Student: A tyrosine on one of the target's helices lies against side chains from two helices of the starting minibinder. The target is a winged helix domain-containing protein from Streptomyces, possibly just one domain of it.

Target sequence: MRARNTKRTLLARYRAAMDGQAVGRMVPSLPYIDGVPVDGGLRVRLTTARAVLEVGEDAVTLSAAGSTFVFAPAAEAVLRPLVDGRTVDLAALAGMAGLALEDVAGLVQELVAGQAATVGSLL

Starting binder sequence: QSFKEMNLEFAREFAALFRREGYERLARRAERAYREIEASTNPVASRGANRLYRTVAEYERLTQ

Predicted complex (target, then binder):
């Protein structure tokens, strides 16, 4: 009884905090991943036009390219332009979000590892 | 409560739950997620947070 009630409460609290409406199938990261350099001129675009961004009180959830990602709410300012189909450099994303460039690069690295984003200086 | 602190608490709680229920592989994954979240200095993103998310999703599939 108590363990079962704790289980239901924990799952409910976690789902409320993550606030994802729909969670797509989770896909492991590919074994070949180049690191995303902390380079403000690096440009970023999602690999799909069909991304879904769910904004919650405690987290934002991006579903794209068969993967689901969770980030802090402040990440919405980075993710929204990308979900809208824009190609944007890291410096501009950092400025729009009020985040350090290295933190944006780390966020984008998660997307690249999950095949949800592509990066390049001439993109 | 920050995104990192929230995820550390959840990772700890899920690891304990998985151990109590005998889901050893899920428990090890939650413990790894905890270490990855703890080590990260990124305020908005971490590999550990995403590892925890996938681990909980797998638990739900296994117990549905």
């Amino acid at each position: 009884m108590r363990a079962r009630n704790t289980k239901r409460t924990l799952l409910a609290r976690y789902r409320a905090a993550m606030d994802g409406q729909a969670v797509g199938r989770m896909v492991p990261s590919l074994p070949y991943i180049d690191g995303v350099p902390v380079d403000g001129g690096l440009r970023v675009r999602l690999t799909t036009a069909r991304a879904v961004l769910e904004v919650g009180e405690d987290a934002v959830t991006l579903s794209a390219a068969g993967s689901t990602f969770v980030f802090a709410p402040a990440a919405e300012a980075v993710l929204r332009p990308l979900v809208d189909g824009r190609t944007v450099d890291l410096a501009a994303l950092a400025g729009m979000a009020g985040l350090a460039l290295e933190d944006v690069a780390g966020l984008v690295q998660e997307l690249v590892a999950g095949q949800a984003a592509t990066v390049g200086s001439l993109l | 409560q920050s995104f990192k602190e929230m995820n550390l608490e959840f990772a700890r709680e899920f690891a304990a739950l998985f151990r109590r229920e005998g889901y050893e592989r899920l428990a090890r994954r939650a413990e790894r997620a905890y270490r990855e979240i703890e080590a990260s200095t990124n305020p908005v993103a971490s590999r550990g947070a995403n590892r925890l998310y996938r681990t909980v999703a797998e638990y739900e599939r296994l117990t549905q």

Tutor: That is the target's Tyr14. All the structures and outcomes here are computed predictions, untested by experiment.

Student: The opening round pairs L17V with N42L. The binder's Leu17, in helix 1, rests against target Lys7 and Leu10, while its loop residue Asn42 hydrogen-bonds to the backbone of target Asp103. Worth it?

Tutor: Probably not; binding is predicted to fall sharply, and no reliable pose emerges. Leucine cannot make that side-chain hydrogen bond and valine has less reach, so either could be responsible.

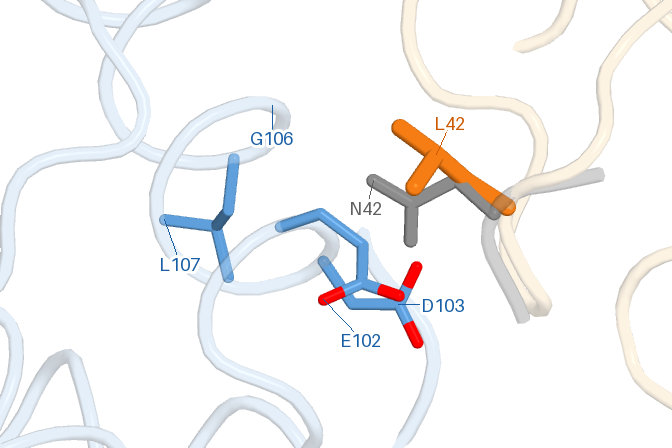
N42L laid onto the earlier pose near target Asp103 and Leu107, with the old side chain gray, the new one orange and target residues blue. The close-ups each come from a single predicted structure, whose polar contacts are dashed; the text goes by what most predictions agree on, which may be fewer bonds.

Student: Would you expect E13L with A45V to destabilise the complex? Binder Glu13, in helix 1, touches target Leu10 and forms a salt bridge with Arg13. In the binder's loop, Ala45 sits against target Phe71 and Leu107.

Tutor: Yes, the complex is likely destabilised. Leu13 keeps the Leu10 contact but loses the salt bridge, and Val45 additionally meets target Glu110. The lost charge pair may matter, or the branched valine may crowd the loop.

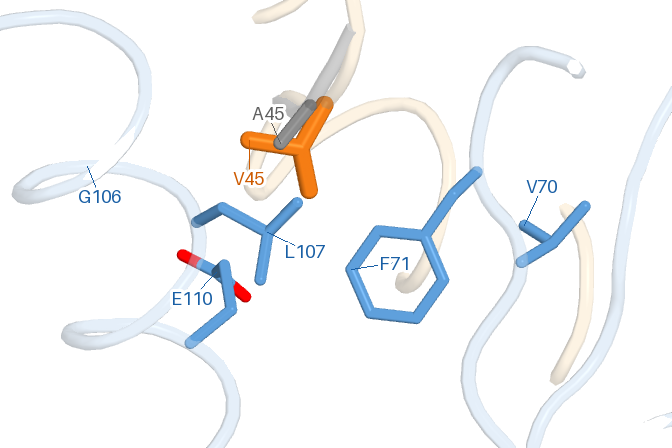
A45V beside target Phe71, Leu107 and Glu110.

Student: Tyr53, in the binder's helix 3, lies against target Tyr14, Met18, Thr68 and Val70, with hydrogen bonds to Tyr14 and Arg15. After Y53P, how well does this binder bind?

Tutor: Probably far less well, with no dependable pose. Proline removes a broad aromatic surface and lacks the backbone NH a helix needs, so it plausibly damages both interface and fold.

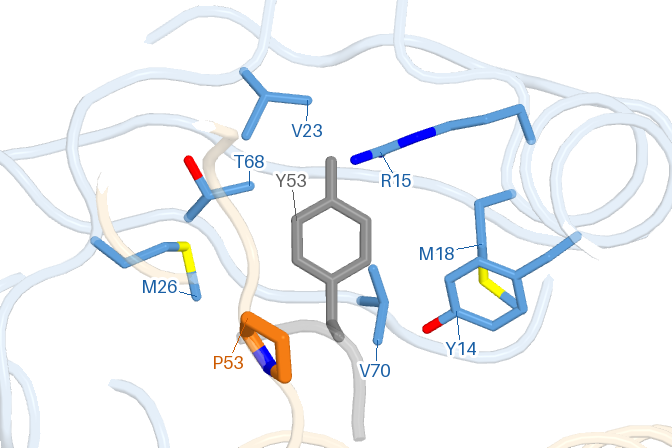
Y53P laid onto the earlier pose, among target Tyr14, Arg15, Met18, Thr68 and Val70.

Student: Would R47K with L52W make a stronger or a weaker candidate? Both are in binder helix 3, where Arg47 forms a salt bridge with target Glu110 and Leu52 touches target Tyr14.

Tutor: Weaker, it seems. Lys47 trades the salt bridge for a backbone hydrogen bond to Glu110, and Trp52 still reaches only Tyr14. Small gains elsewhere apparently cannot offset the lost charge pair or the added bulk.

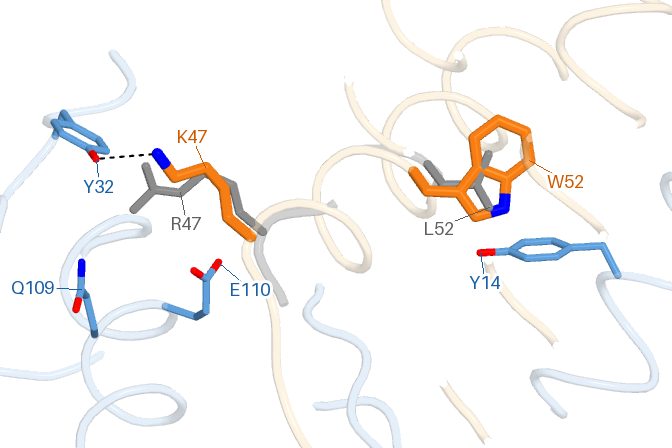
R47K and L52W with target Glu110 and Tyr14.

Student: Describe the binding consequence of F10L with R20A. In binder helix 1, Phe10 contacts target Leu10, Arg13, Tyr14 and Ala17, while Arg20 only grazes target Thr6.

Tutor: Improvement, as predicted, and this becomes the running best. Binder Leu10 touches just Tyr14, and Ala20 makes no lasting contact. Binder Glu9 gains a salt bridge with target Arg13, while Tyr53 loses its hydrogen bond to Arg15. A smaller residue at 10 may let the helix settle better, though alanine's preference for helices could also help.

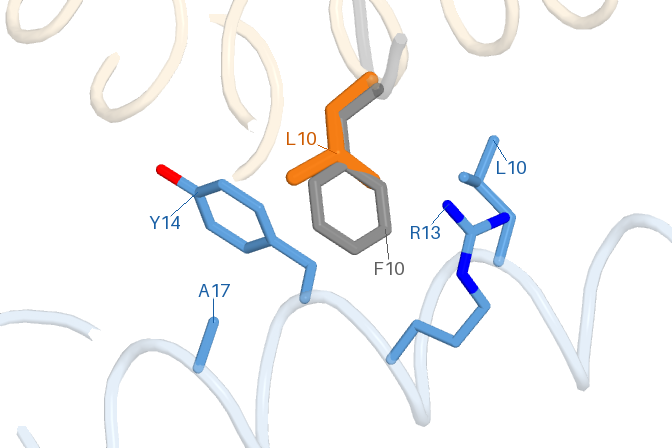
F10L facing target Leu10, Arg13, Tyr14 and Ala17.

Student: I'm thinking about I37V with V44I. Ile37, in binder helix 2, has no regular target contact. The loop's Val44 touches target Ala72 and Leu99 and makes a backbone-to-backbone hydrogen bond with Ala72. Worth it?

Tutor: Probably, yes. A gain in binding is predicted, and both mutations carry forward. Ile44 keeps those contacts and extends to target Asp103 and Leu107, while Val37 stays off the interface. Better filling of this largely hydrophobic patch is the likely reason, although V44I is not tried alone.

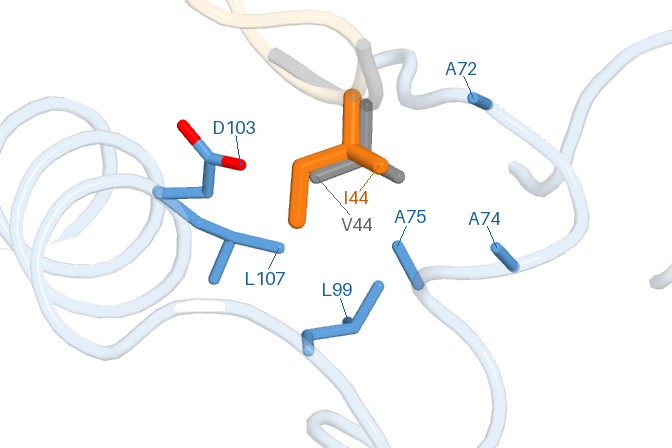
V44I among target Ala72, Leu99, Asp103 and Leu107.

Student: Would L10F with F14K destabilise the complex? Binder Leu10 touches target Tyr14, and binder Phe14, also in helix 1, lies against target Leu10, Leu11 and Tyr14.

Tutor: No, the complex is likely stabilised, making this the running best. The pose moves, neither new residue holds a steady contact, and binder Glu9 and Glu13 lose their salt bridges to target Arg13. The contacts don't explain this gain.

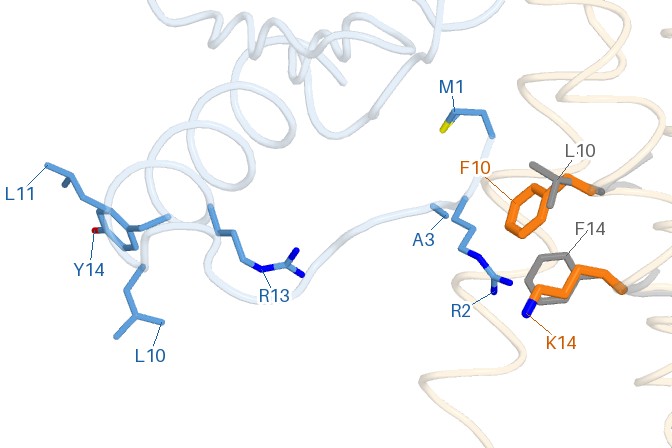
F14K and L10F with target Leu10, Leu11, Arg13 and Tyr14.

Student: Binder Ala45 still meets target Phe71 and Leu107, and binder Tyr53 now rests on Thr68. After A45G with Y53R, how well does it bind?

Tutor: Probably less well than before. Gly45 only brushes Phe71, while Arg53 hydrogen-bonds to Thr68 and touches target Val70. Losing alanine's methyl group may loosen the loop's fit, and arginine may be a poor substitute for the ring.

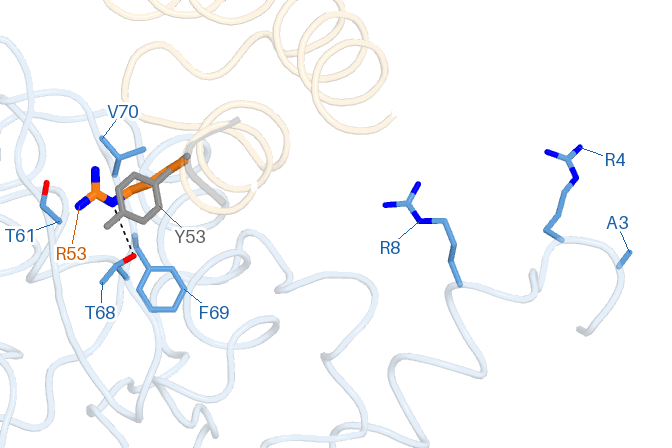
Y53R near target Thr68, Phe69 and Val70.

Student: The binder's Phe10 currently has no steady partner on the target. Would F10I alone give a stronger or a weaker candidate?

Tutor: Stronger, it seems, so it joins the running best. The pose adjusts, Ile10 packs against target Leu10, and binder Asn50 gains a hydrogen bond to target Glu110. A compact aliphatic side chain appears to fit here better than an aromatic ring.

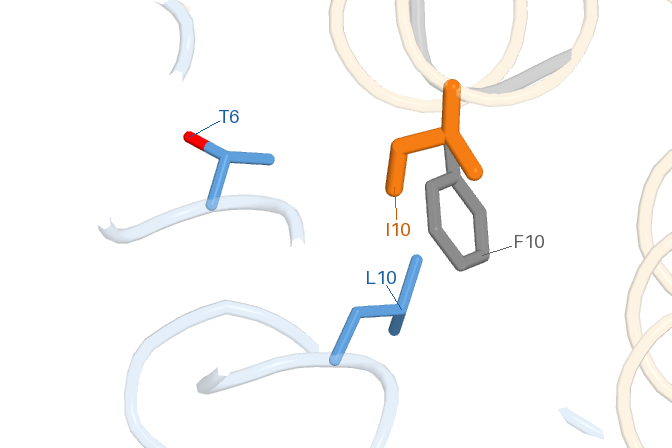
F10I near target Thr6 and Leu10, with the old binder laid onto the new pose.

Student: Glu9, in binder helix 1, no longer has a lasting target contact. What does E9R do to binding?

Tutor: Nothing, by prediction, and the running best keeps Glu9. The pose shifts, but Arg9 finds no partner either, which probably explains why reversing the charge matters so little.

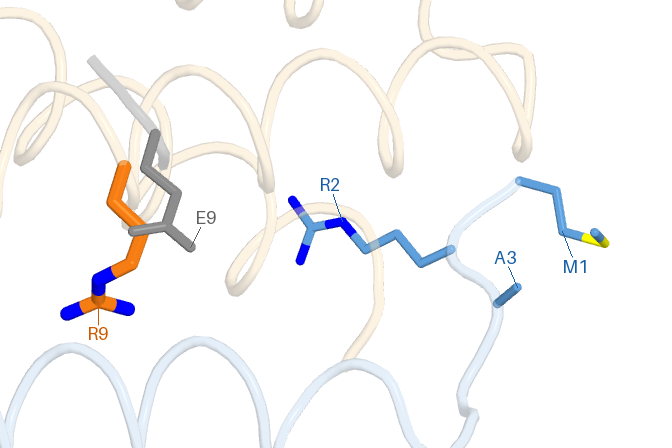
E9R with target Met1, Arg2 and Ala3.

Student: What about L52T with V56R, in binder helix 3? Leu52 is now clear of the target, and Val56 leans on target Tyr14. Worth it?

Tutor: Probably not; binding is predicted to fall steeply. Thr52 remains clear, and Arg56 leaves Tyr14 for a salt bridge with target Asp19. In the shifted pose, binder Asn50 loses its hydrogen bonds to Glu110 and the Val70 backbone. The new charge pair may pull the helix out of place, or threonine may weaken the helix itself.

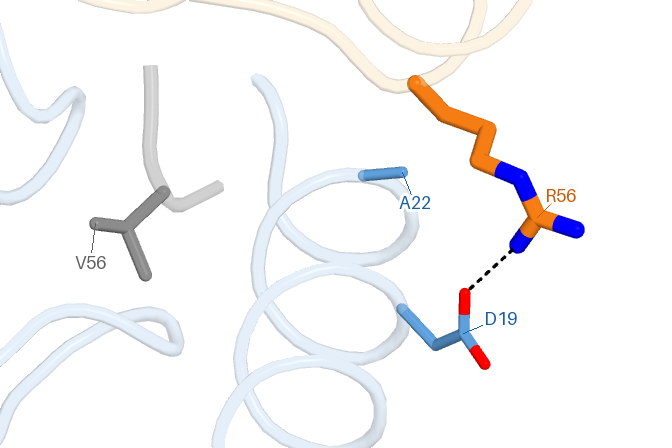
V56R near target Asp19 and Ala22, with the old binder laid onto the new pose.

Student: Would you expect M6F with K14F to destabilise the complex? In binder helix 1, Met6 touches target Leu10 and Asp58, while Lys14 has no steady contact.

Tutor: Yes, it is likely destabilised a great deal. Phe6 moves to target Tyr14, Ala17 and Met18, Phe14 regains Leu10, Leu11 and Tyr14, and the salt bridges to Arg13 return. Despite the added contacts, these rings may draw helix 1 into a less favorable pose, which would fit the earlier gain when F14K came in.

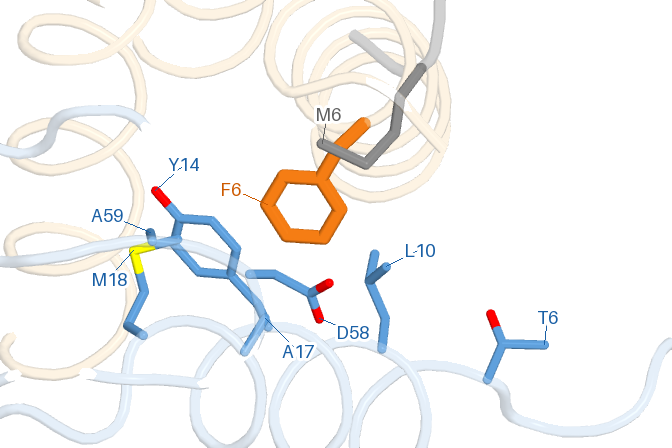
M6F among target Leu10, Tyr14, Ala17, Met18 and Asp58.

Student: In binder helix 3, Arg47 now only skims target Gln109 and Glu110, and Arg54 skims Thr68 and Phe69. After R47G with R54Y, how well does it bind?

Tutor: Probably less well. Gly47 makes a backbone hydrogen bond to Glu110, and Tyr54 reaches target Tyr14 and Met18. But the binder shifts, so its Ile44 loses packing against Ala72 and its Ala45 leaves Phe71 and Leu107. The new contacts seem to come at the loop's expense.

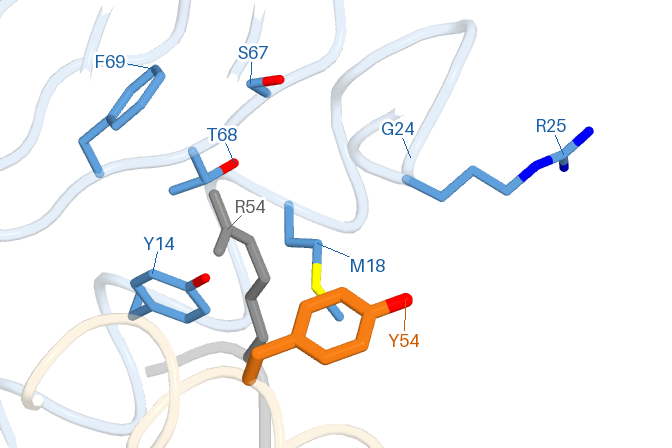
R54Y with target Tyr14, Met18, Thr68 and Phe69.

Student: Is I10F with A45D a stronger or a weaker candidate? Binder Ile10 touches target Leu10, and Ala45 sits on target Phe71 and Leu107.

Tutor: Much weaker, it seems. Phe10 loses its contact and binder Asn50 loses its bond to Glu110, undoing the gain from F10I. Asp45 keeps alanine's partners but brings a negative charge against hydrophobic side chains and close to target Glu110, which probably deepens the loss.

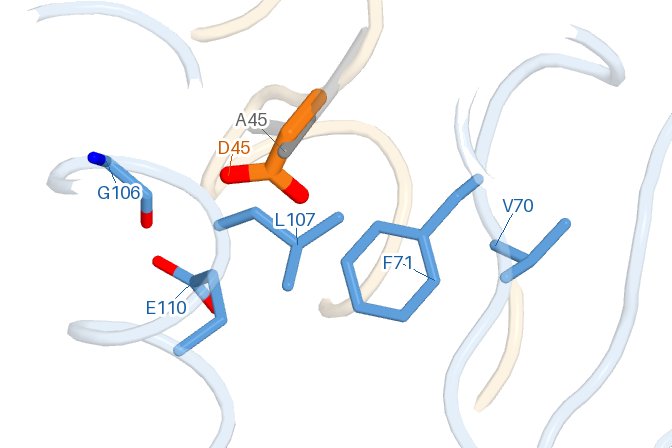
A45D beside target Phe71, Leu107 and Glu110.

Student: A verdict on T41H with A45H, both in the binder's loop? Thr41 has only a glancing contact with target Asp103, and Ala45 again starts on Phe71 and Leu107.

Tutor: Decline, and a large one is predicted. His41 has no steady contact. His45 touches target Phe71, Gly106, Leu107 and Glu110, and hydrogen-bonds to the backbone of Gly106 and Leu107. Those contacts don't account for the drop, though the ring may be too large for the space.

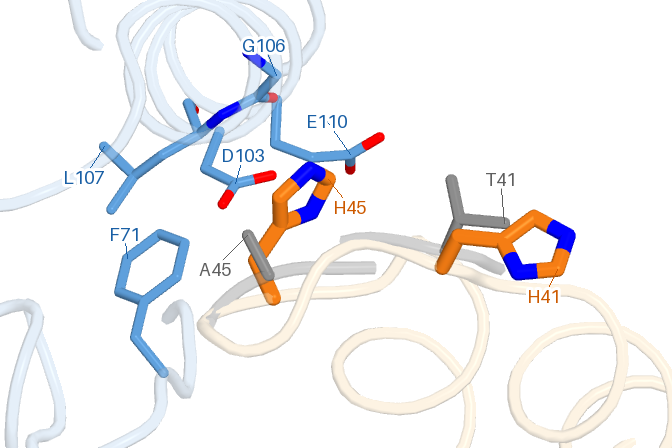
A45H and T41H with target Phe71, Asp103, Gly106, Leu107 and Glu110.

Student: Now E9R with N50K. Binder Glu9 is free of the target, while Asn50, in helix 3, lies on target Phe69 and hydrogen-bonds to Glu110 and the Val70 backbone. Worth it?

Tutor: Probably not; binding is predicted to fall heavily, with no trustworthy pose. Since E9R alone makes little difference, N50K is the likely cause. Asparagine's short amide can both donate and accept hydrogen bonds, whereas the longer lysine side chain only donates.

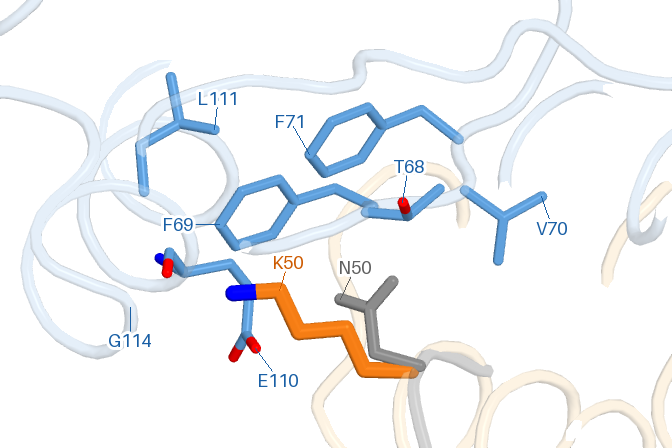
N50K laid onto the earlier pose, near target Phe69, Val70 and Glu110.

Student: Would F3M with A49L destabilise the complex? Phe3, in binder helix 1, covers target Val70, Phe71 and Ala72, and Ala49, in helix 3, just brushes Val70.

Tutor: Yes, it is likely destabilised severely. Met3 only grazes target Ala74, while Leu49 packs against Val70. The pose moves, and binder Asn50 loses Phe69 and Glu110. Methionine may cover this surface less well than a flat ring, or leucine may wedge the binder away.

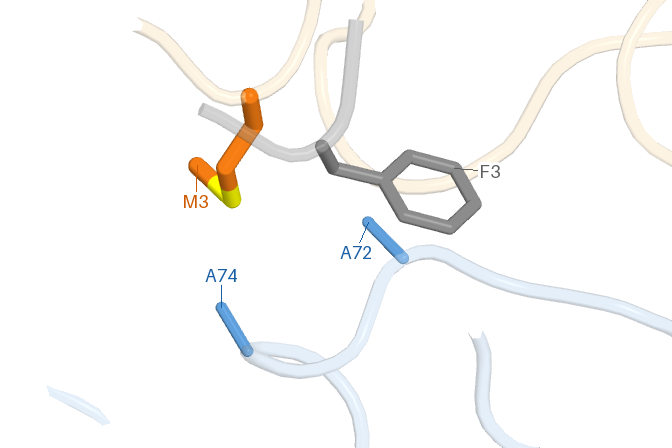
F3M near target Ala72 and Ala74, with the old binder laid onto the new pose.

Student: Which design comes out best overall?

Tutor: The one from the F10I round, carrying F10I, F14K, R20A, I37V and V44I relative to the start. It is predicted to bind far better, with a confidently modelled interface.

Its sequence: QSFKEMNLEIAREKAALFRAEGYERLARRAERAYREVEASTNPIASRGANRLYRTVAEYERLTQ

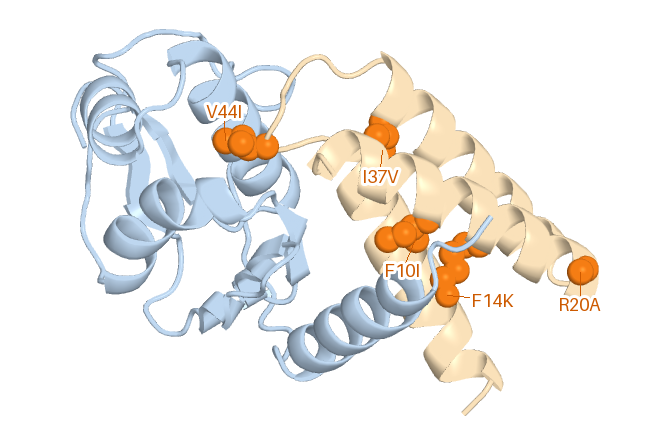
The whole final complex, target pale blue and binder pale orange, with side chains that differ from the start as orange spheres.

Student: So what does this target want from a binder?

Tutor: The predictions favor a close fit around the target's stretch from Thr68 to Ala72. The binder supplies an aromatic Phe3 over Val70, Phe71 and Ala72, and a short, polar Asn50 linking the Val70 backbone to Glu110. In its loop, Asn42 bonds to the target's Asp103 backbone, hydrophobic Ile44 fills the patch by Leu99 and Leu107, and small Ala45 sits against Phe71. Target Tyr14 is met by the binder's Tyr53 and Val56, and target Leu10 by its aliphatic Met6 and Ile10.

The predictions disfavor proline at binder position 53, lysine at 50 and phenylalanine at 10 in the final setting. Variants with aromatic rings at 6 and 14, or with anything tried in place of Ala45, also fare worse, though paired mutations leave the blame uncertain. Above all, they favor preserving the loop's fit and Asn50's hydrogen bonds over adding contacts elsewhere.